Target, Solanaceae DNA-directed RNA polymerases II, IV and V subunit 8B: MDAFHFDEIIKVLKVDADGKKYDKVSRIEAESSDGATSFQLDIHSELYPMKRKELYRMVISTSLHMDGSAATSYPPEGKSLADKFEYIVHGLVYKVSMDGSGPDKKVVVYVSFGGLQLMLKSDPLKAQKFKLDQKLFLLLRKMVK

Starting antibody Fv, with heavy (H:) and light (L:) chains each numbered sequentially: VH: EVQLVESGGGLVQPKGSLKLSCAASGFDFDFFIMNWVRQAPGKGLEWVARIRKKSDGGVTYYADSVKDRFTISRDDSQSMLYLQMNNLKTEDTAMYYCVRFFSDYWGQGTSVTVSS VL: DIQMTQSPASLSASVGETVTITCRASGNINKDLAWFQQKQGKSPQLLVYNANSLDDGVPSRFSGSGSGTQYSLKINSLQPEDFGSYYCQHDGGSHWTFGGGTKLEIK

Modelled complex:
């Protein structure tokens, strides 16, 4: 059973579109290159600035093992996702809901990373692994274009 | 740099066949939905076909005007997108563009002329 | 299936003028709309995405607006390099739909 809940290239569409509430936090809006997912994400922008039009690989996983296994042990050095990613936060799924009806129905997943929010809206099959009260890592790496 | 380079266009008779190729480079092709868009001489843009990434089942979509005649496919190991065009009609005469999701990069196009 | 109606089909204007091109969707597209510029003999180039976000390198005299079914591209202080064709695109579904295009000619 695969610990990876999400592994996609995303494009930053907007940064702080509704203005900036905190000096060191930005809210980004982004969309996956497979067309299935859009989201809003609060990010520690002083530590990890993100800009419009940039592409990132985003992984959301219950485990830091690079093969996506659900193993509970710490991975060996060199085998951790942390070794391949630039920004890593840990959080909790606090709400899962549905938006819309019929064939255009979306799953909406809310995750809190120590008060920083993710709201992820996705096709039901792409979001089926997300469960209420689940602890997750979110990992980002900037892509060359 | 992101590049999309189409090839395989040419002159073909009605009811003939042609296969277009698009060589992609400079990005992670296998993560992207890919599209074909065409433009008849002096006319507007018309979406033709779409293929989802293979990890999502590689689902394909077609404009009604080409359904059952055209087949979109991809080879992620070579970063190639294809359009097999069968039973061609004069109405299929156009410049054909390869376009990645987000529509932020377009190829230069390859010209297809269907004429007796 | 969403239909996009773009108007006008053709437009002439002088340098320095402000012009507006419109697109109407047959149903709510929730700002899933892009604008493209195409110069003769070249591929289309993205100007605006998500209805009102300018692509990198696009001059600030361009602006997109709208919501629901009605969308506009505005070009303030028209420059000679702005002539060409313009297209709107709905990009929010399983496929794309383009407007019929607007040919902008500079007097």
């Amino acid at each position: 059973m695969d610990a990876f809940h999400f592994d996609e290239i995303i494009k930053v569409l907007k940064v702080d579109a509704d203005g900036k509430k905190y000096d060191k936090v930005s809210r980004i809006e982004a969309e996956s290159s497979d067309g299935a997912t859009s989201f809003q994400l609060d990010i520690h922008s002083e530590l990890y600035p993100m800009k419009r039009k940039e592409l990132y690989r985003m992984v959301i996983s219950t485990s830091l093992h690079m093969d996506g296994s659900a193993a509970t042990s710490y991975p060996p050095e060199g085998k951790s996702l942390a070794d391949k990613f630039e920004y890593i936060v840990h959080g909790l799924v606090y709400k899962v809901s549905m938006d819309g009806s019929g064939p255009d129905k979306k799953v909406v997943v809310y995750v809190s990373f120590g008060g920083l929010q993710l709201m992820l809206k996705s096709d039901p099959l792409k979001a089926q692994k997300f469960k209420l009260d689940q602890k997750l890592f979110l990992l980002l790496r900037k892509m060359v274009k | 740099e992101v590049q999309l380079v189409e090839s395989g266009g040419g002159l073909v008779q009605p009811k003939g066949s042609l296969k277009l190729s698009c060589a992609a480079s400079g990005f992670d092709f296998d993560f992207f939905i890919m599209n074909w868009v065409r433009q008849a001489p002096g006319k507007g843009l018309e979406w033709v076909a779409r293929i989802r990434k293979k990890s999502d089942g590689g689902v394909t979509y077609y404009a009604d005007s080409v359904k059952d005649r055209f087949t979109i496919s991809r080879d992620d190991s070579q970063s190639m997108l294809y359009l097999q065009m069968n039973n061609l009609k004069t109405e299929d005469t156009a410049m054909y563009y390869c376009v990645r999701f987000f529509s932020d990069y377009w190829g230069q196009g390859t010209s297809v002329t269907v004429s007796s | 299936d969403i239909q996009m109606t773009q108007s006008p089909a053709s437009l002439s204007a002088s340098v320095g003028e402000t012009v507006t091109i419109t697109c109407r969707a047959s149903g709510n597209i929730n700002k899933d709309l892009a604008w493209f510029q195409q110069k003769q003999g070249k591929s289309p180039q993205l100007l605006v995405y998500n209805a009102n976000s300018l692509d990198d390198g696009v001059p600030s005299r361009f602006s997109g607006s709208g919501s629901g079914t009605q969308y506009s591209l505005k070009i303030n202080s028209l420059q000679p390099e702005d002539f060409g064709s313009y297209y709107c695109q709905h990009d929010g579904g399983s496929h794309w739909t383009f407007g019929g295009g607007t040919k902008l000619e500079i007097k």

All structures and binding outcomes described here are computed predictions, not measurements.

## Design 1

Predicted binding after H:p.Phe102Trp and L:p.Asn52Asp is stronger. In CDR-H3, tryptophan keeps the phenylalanine's packing against target Lys11, Glu31, Ser32 and Ser33, while its larger, polar ring reaches Leu55 and hydrogen-bonds to Glu31. L:Asn52 grazes target Lys14, whereas L:Asp52 has no steady partner here. The added ring contacts may explain the gain, although neither replacement is isolated. This design becomes the parent.

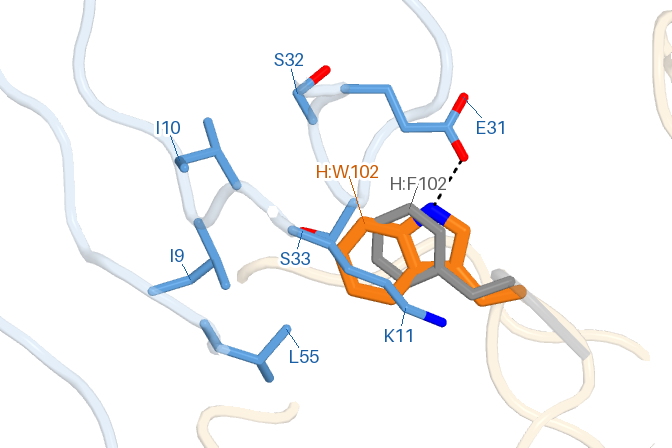
H:p.Phe102Trp, with the old side chain gray, the new one orange, and target residues including Lys11, Glu31 and Leu55 blue. Dashes in these pictures mark polar contacts in a single prediction; the text goes by what most predictions agree on, which may be fewer bonds.

## Design 2

Bearing H:p.Asp28Leu and H:p.Ile33Ala in CDR-H1, the antibody is predicted to bind more strongly. Leucine packs against the hydrophobic target Ile9, which aspartate only brushes. H:Ala33 preserves the backbone hydrogen bond to target Ser33 and the packing against Asp34. H:Arg52 gains salt bridges to target Asp34 and Asp123, while H:Lys53 loses its bridge to Asp34. Either replacement could be responsible, and both are carried forward.

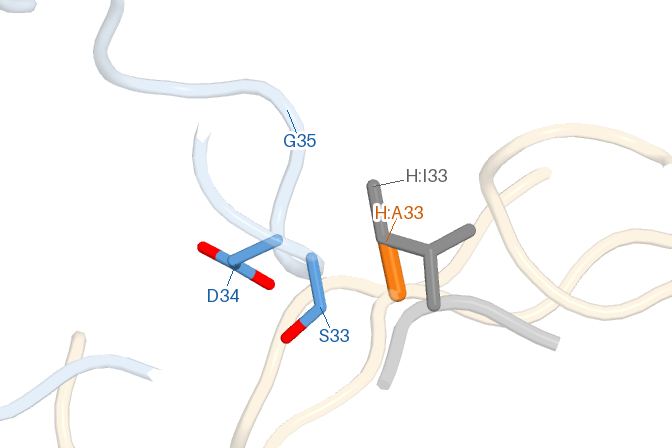
H:p.Ile33Ala beside target Ser33, Asp34 and Gly35.

## Design 3

The computed effect of H:p.Leu28Lys, H:p.Phe32Val and H:p.Ala33Thr is to reduce binding greatly. In the parent, these positions contact target Ile9, Ser33 and Asp34. The variant cannot be placed reliably on the target, so its contacts are unknown, though losing the aromatic ring may contribute. The parent is retained.

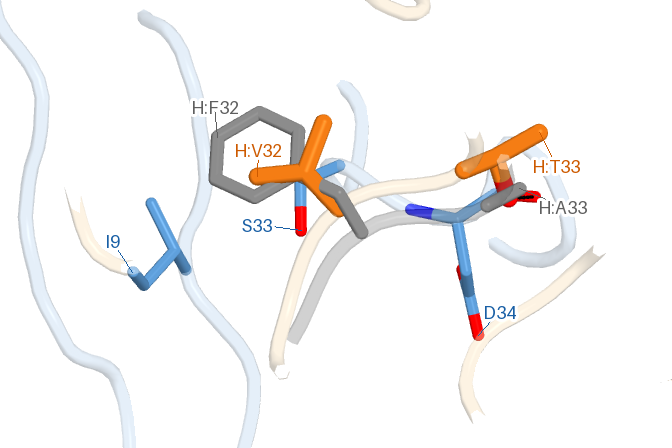
H:p.Ala33Thr and H:p.Phe32Val with target Ile9, Ser33 and Asp34.

## Design 4

Modelled binding after H:p.Phe32Gly and L:p.Asp55Ser is far weaker. The parent's H:Phe32 rests against target Ser33, while L:Asp55 only skims target Lys53. No dependable complex emerges for the variant. Glycine removes the ring and may loosen CDR-H1, but the light-chain replacement could also matter. Neither is kept.

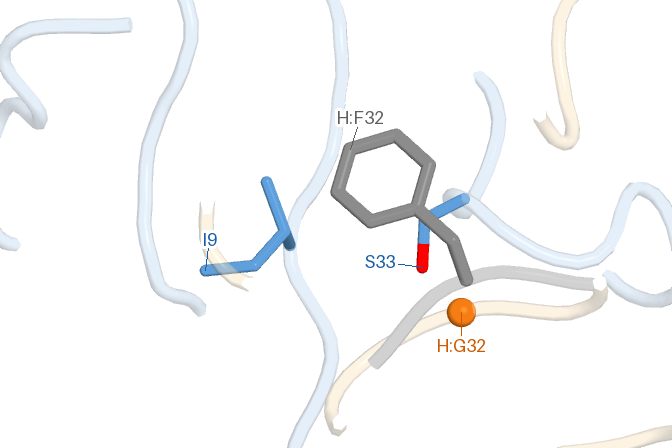
H:p.Phe32Gly near target Ile9 and Ser33.

## Design 5

With H:p.Ala33Lys and H:p.Lys54Asn, the antibody is expected to bind much less strongly. H:Lys33 hydrogen-bonds to the backbone of target Asp34 but loses alanine's backbone pairing with Ser33, and the salt bridge from H:Arg52 to target Asp34 disappears. Neither H:Lys54 nor H:Asn54 makes steady contact, so a long, charged side chain disturbing the pairing is the likelier cause. The parent stands.

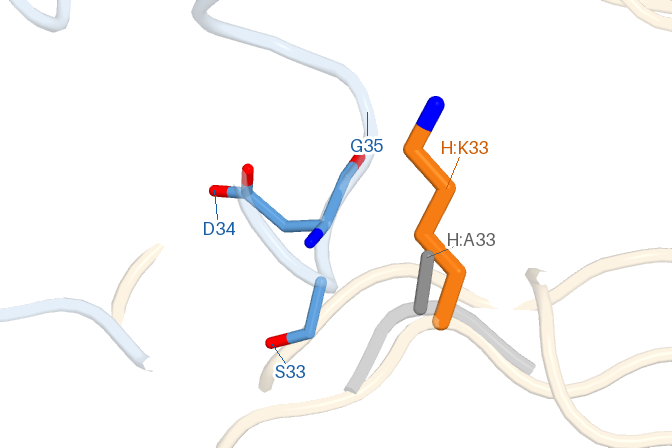
H:p.Ala33Lys beside target Ser33, Asp34 and Gly35.

## Design 6

Relative to the parent, H:p.Phe31Tyr, H:p.Phe101Val and L:p.Ser94Arg together improve predicted binding. Tyrosine retains packing along target Asp7, Glu8 and Ile9 and adds hydrogen bonds to Asp7 and Arg57. The smaller H:Val101 still touches target Ser33 but leaves Gly35, whose backbone now bonds to H:Arg50. In CDR-L3, where serine has no steady contact, arginine lies against target Pro103 and forms a salt bridge with Asp104. The contributions cannot be separated here, and all three replacements enter the parent.

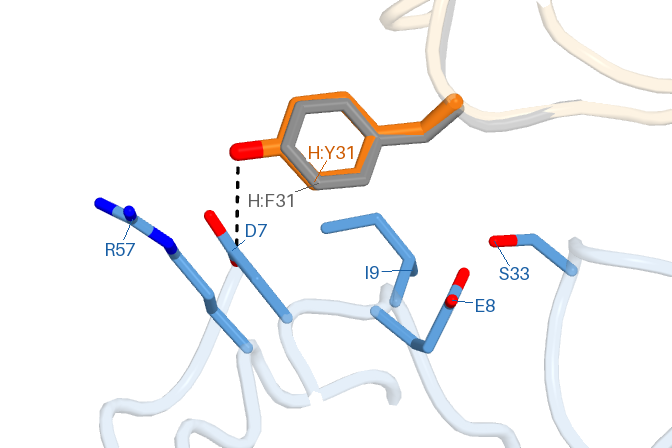
H:p.Phe31Tyr with target Asp7, Glu8, Ile9, Ser33 and Arg57.

## Design 7

Predicted binding after H:p.Tyr31Phe, H:p.Val101Tyr and L:p.Arg94Ser is weaker. H:Phe31 lacks the hydrogen bonds to target Asp7 and Arg57, and L:Ser94 gives up target Pro103 and Asp104. The bulky H:Tyr101 reaches target Gly35, which loses its bond to H:Arg50. Regained contacts with target Asp34 apparently do not compensate, and the parent is kept.

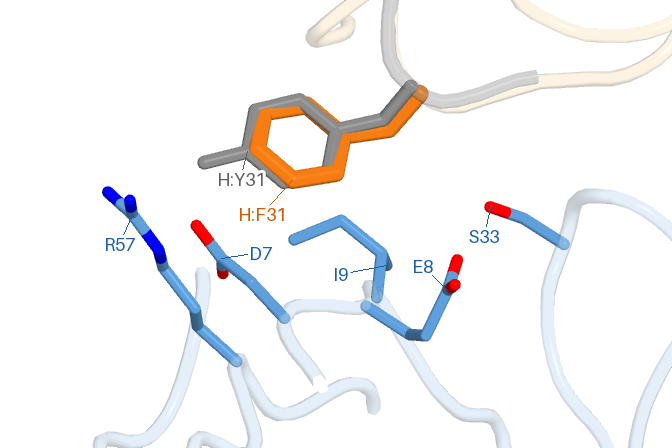
H:p.Tyr31Phe with target Asp7, Glu8, Ile9, Ser33 and Arg57.

## Design 8

Bearing H:p.Phe32Ala and H:p.Trp102Phe, the antibody is modelled to bind less strongly. H:Phe32 packs against target Ile9 and Ser33, whereas alanine scarcely reaches Ser33. H:Phe102 loses tryptophan's contacts with target Ile9, Ile10 and Leu55 and its hydrogen bond to the Ser32 backbone. Reduced packing at either position could explain the decline, and both replacements are dropped.

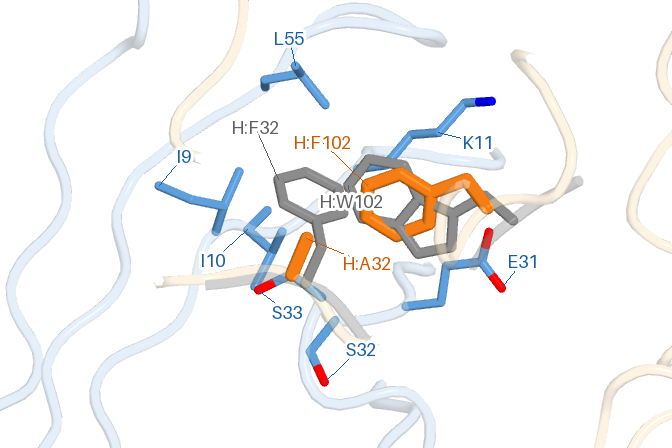
H:p.Trp102Phe and H:p.Phe32Ala among target residues including Ile9, Ser32, Ser33 and Leu55.

## Design 9

The combination of H:p.Tyr31Phe and L:p.Leu54Ser does essentially nothing to predicted binding. H:Phe31 keeps the ring packing and the backbone bond to target Ser33, suggesting that the lost bonds to Asp7 and Arg57 are dispensable. L:Ser54, like leucine, bonds to target Arg52 through its own backbone. By inference, the decline in design 7 owes more to replacing H:Val101 or L:Arg94. The parent is unchanged.

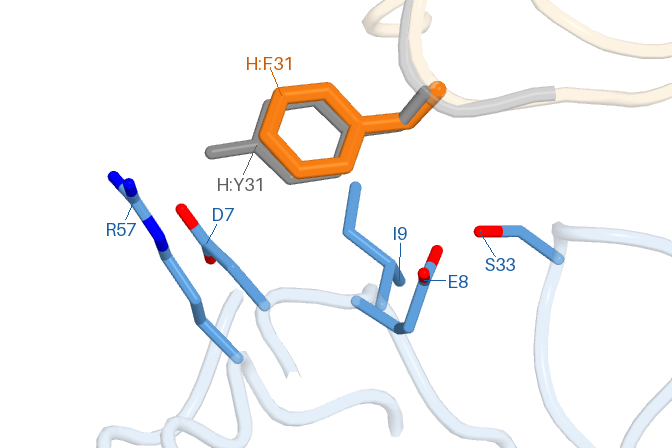
H:p.Tyr31Phe beside target Asp7, Glu8, Ile9, Ser33 and Arg57.

## Design 10

Computed binding after H:p.Lys53Arg and L:p.Leu54Phe is about the same. In CDR-H2, arginine preserves lysine's salt bridge to target Glu8 and hydrogen bond to the Asp7 backbone. It adds contacts with target Asp34 but remains near the like-charged Lys126. L:Phe54 keeps the backbone bond to target Arg52, which seems indifferent to the side chain. Neither replacement is adopted.

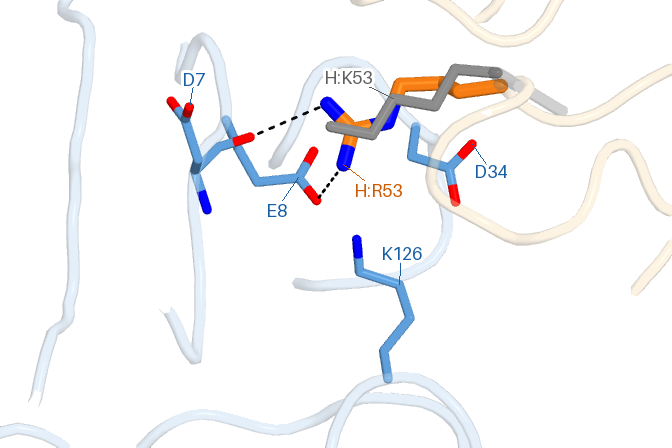
H:p.Lys53Arg with target Asp7, Glu8, Asp34 and Lys126.

## Design 11

Carrying H:p.Gly26Asn, L:p.Tyr49His and L:p.Asn50Asp, the antibody is predicted to bind with roughly unchanged strength. Framework residue L:Tyr49 contacts target Leu13, Arg52 and Lys53, while histidine only hydrogen-bonds to Lys53. The other two positions make glancing contact at most, before or after. H:Leu28 regains packing against target Ile9, but the contacts do not clearly explain why the loss is tolerated. The parent remains.

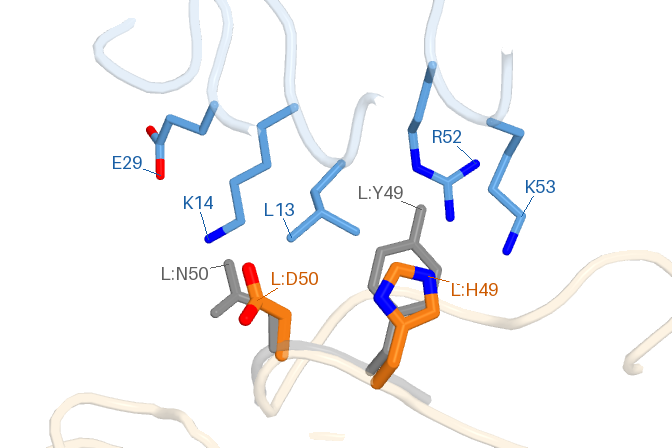
L:p.Tyr49His and L:p.Asn50Asp with target Leu13, Lys14, Glu29, Arg52 and Lys53.

## Design 12

The modelled effect of H:p.Phe32Tyr, H:p.Val101Ser and L:p.Asp56Glu is to reduce binding. H:Tyr32 keeps target Ser33 but loses Ile9, and H:Ser101 trades packing against target Ser33 for a hydrogen bond to its backbone. L:Glu56 largely withdraws from target Lys53, and the parent's salt bridge between L:Asp52 and target Lys14 is lost. Poorer nonpolar packing is one plausible cause. The design is set aside.

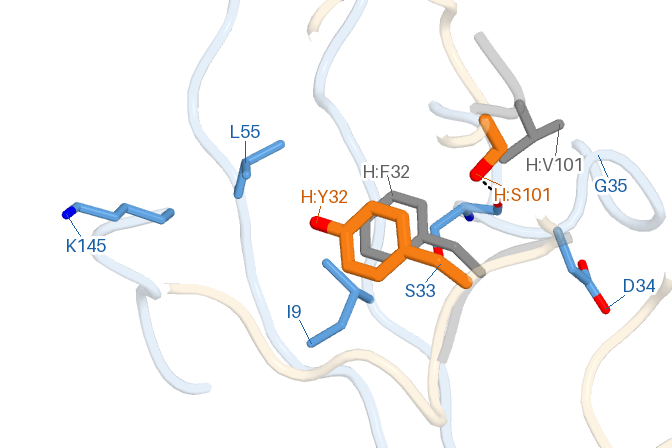
H:p.Phe32Tyr and H:p.Val101Ser near target residues including Ile9, Ser33 and Gly35.

## Design 13

Predicted binding after H:p.Leu28Val, H:p.Tyr31Leu and H:p.Trp102Lys is far weaker. H:Leu28 is peripheral in the parent, but the two rings cover target Asp7 to Lys11 and Glu31 to Ser33. The variant yields no trustworthy binding geometry. Removing both rings and introducing a positive charge near target Lys11 may be responsible. The parent is retained.

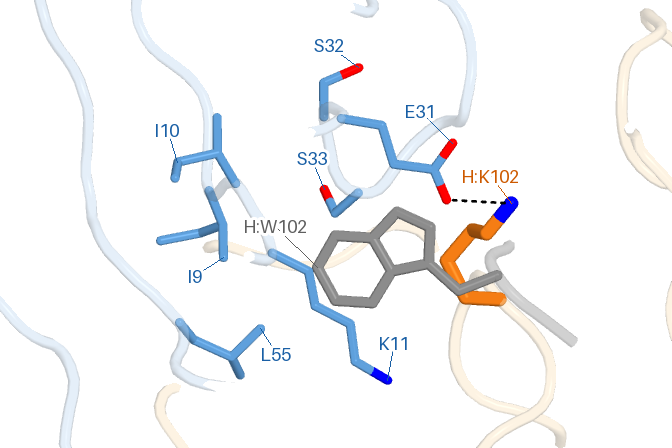
H:p.Trp102Lys among target residues including Lys11, Glu31 and Leu55.

## Design 14

Bearing H:p.Val101Met and H:p.Trp102Phe, the antibody is expected to bind about as strongly as the parent. Methionine keeps target Ser33 and adds Gly35, which loses its bond to H:Arg50. Phenylalanine loses target Ile9 and the Ser32 hydrogen bond but here retains Ile10 and Leu55. Unless methionine compensates, this suggests that design 8 suffers mainly from losing H:Phe32. Neither replacement is carried forward.

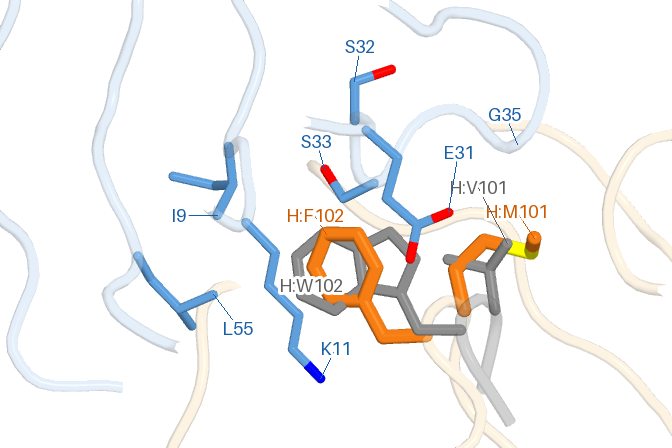
H:p.Trp102Phe and H:p.Val101Met with target residues including Lys11, Ser33, Gly35 and Leu55.

## Final design and target preferences

Design 6 is the best overall, with a confidently modelled interface and far stronger predicted binding than the starting antibody. It carries H:p.Asp28Leu, H:p.Phe31Tyr, H:p.Ile33Ala, H:p.Phe101Val, H:p.Phe102Trp, L:p.Asn52Asp and L:p.Ser94Arg.

Final sequence: VH: EVQLVESGGGLVQPKGSLKLSCAASGFLFDYFAMNWVRQAPGKGLEWVARIRKKSDGGVTYYADSVKDRFTISRDDSQSMLYLQMNNLKTEDTAMYYCVRVWSDYWGQGTSVTVSS VL: DIQMTQSPASLSASVGETVTITCRASGNINKDLAWFQQKQGKSPQLLVYNADSLDDGVPSRFSGSGSGTQYSLKINSLQPEDFGSYYCQHDGGRHWTFGGGTKLEIK

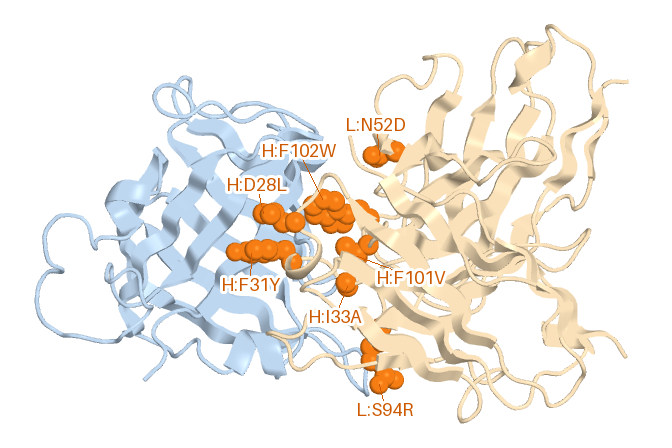
The final complex, with the target pale blue, the antibody pale orange and side chains that differ from the start as orange spheres.

Because replacements always come in groups, preferences at single positions are inferred. The predictions favor an aromatic heavy-chain core over target Asp7 to Lys11 and Glu31 to Ser33: tyrosine or phenylalanine at H:31, phenylalanine at H:32, and tryptophan at H:102, where phenylalanine also serves alongside H:Met101. They also favor alanine at H:33, preserving the backbone pairing with target Ser33, nonpolar valine or methionine at H:101, and possibly leucine at H:28.

Around this core, the favored design pairs opposite charges: L:Arg94 with target Asp104, lysine or arginine at H:53 with target Glu8, and light-chain aspartates with target Lys14 and Lys53. Positions H:26, L:49, L:50 and L:54 tolerate the replacements tried. The predictions disfavor designs that replace H:Phe32, put lysine at H:33, or remove the rings at H:31 and H:102 together.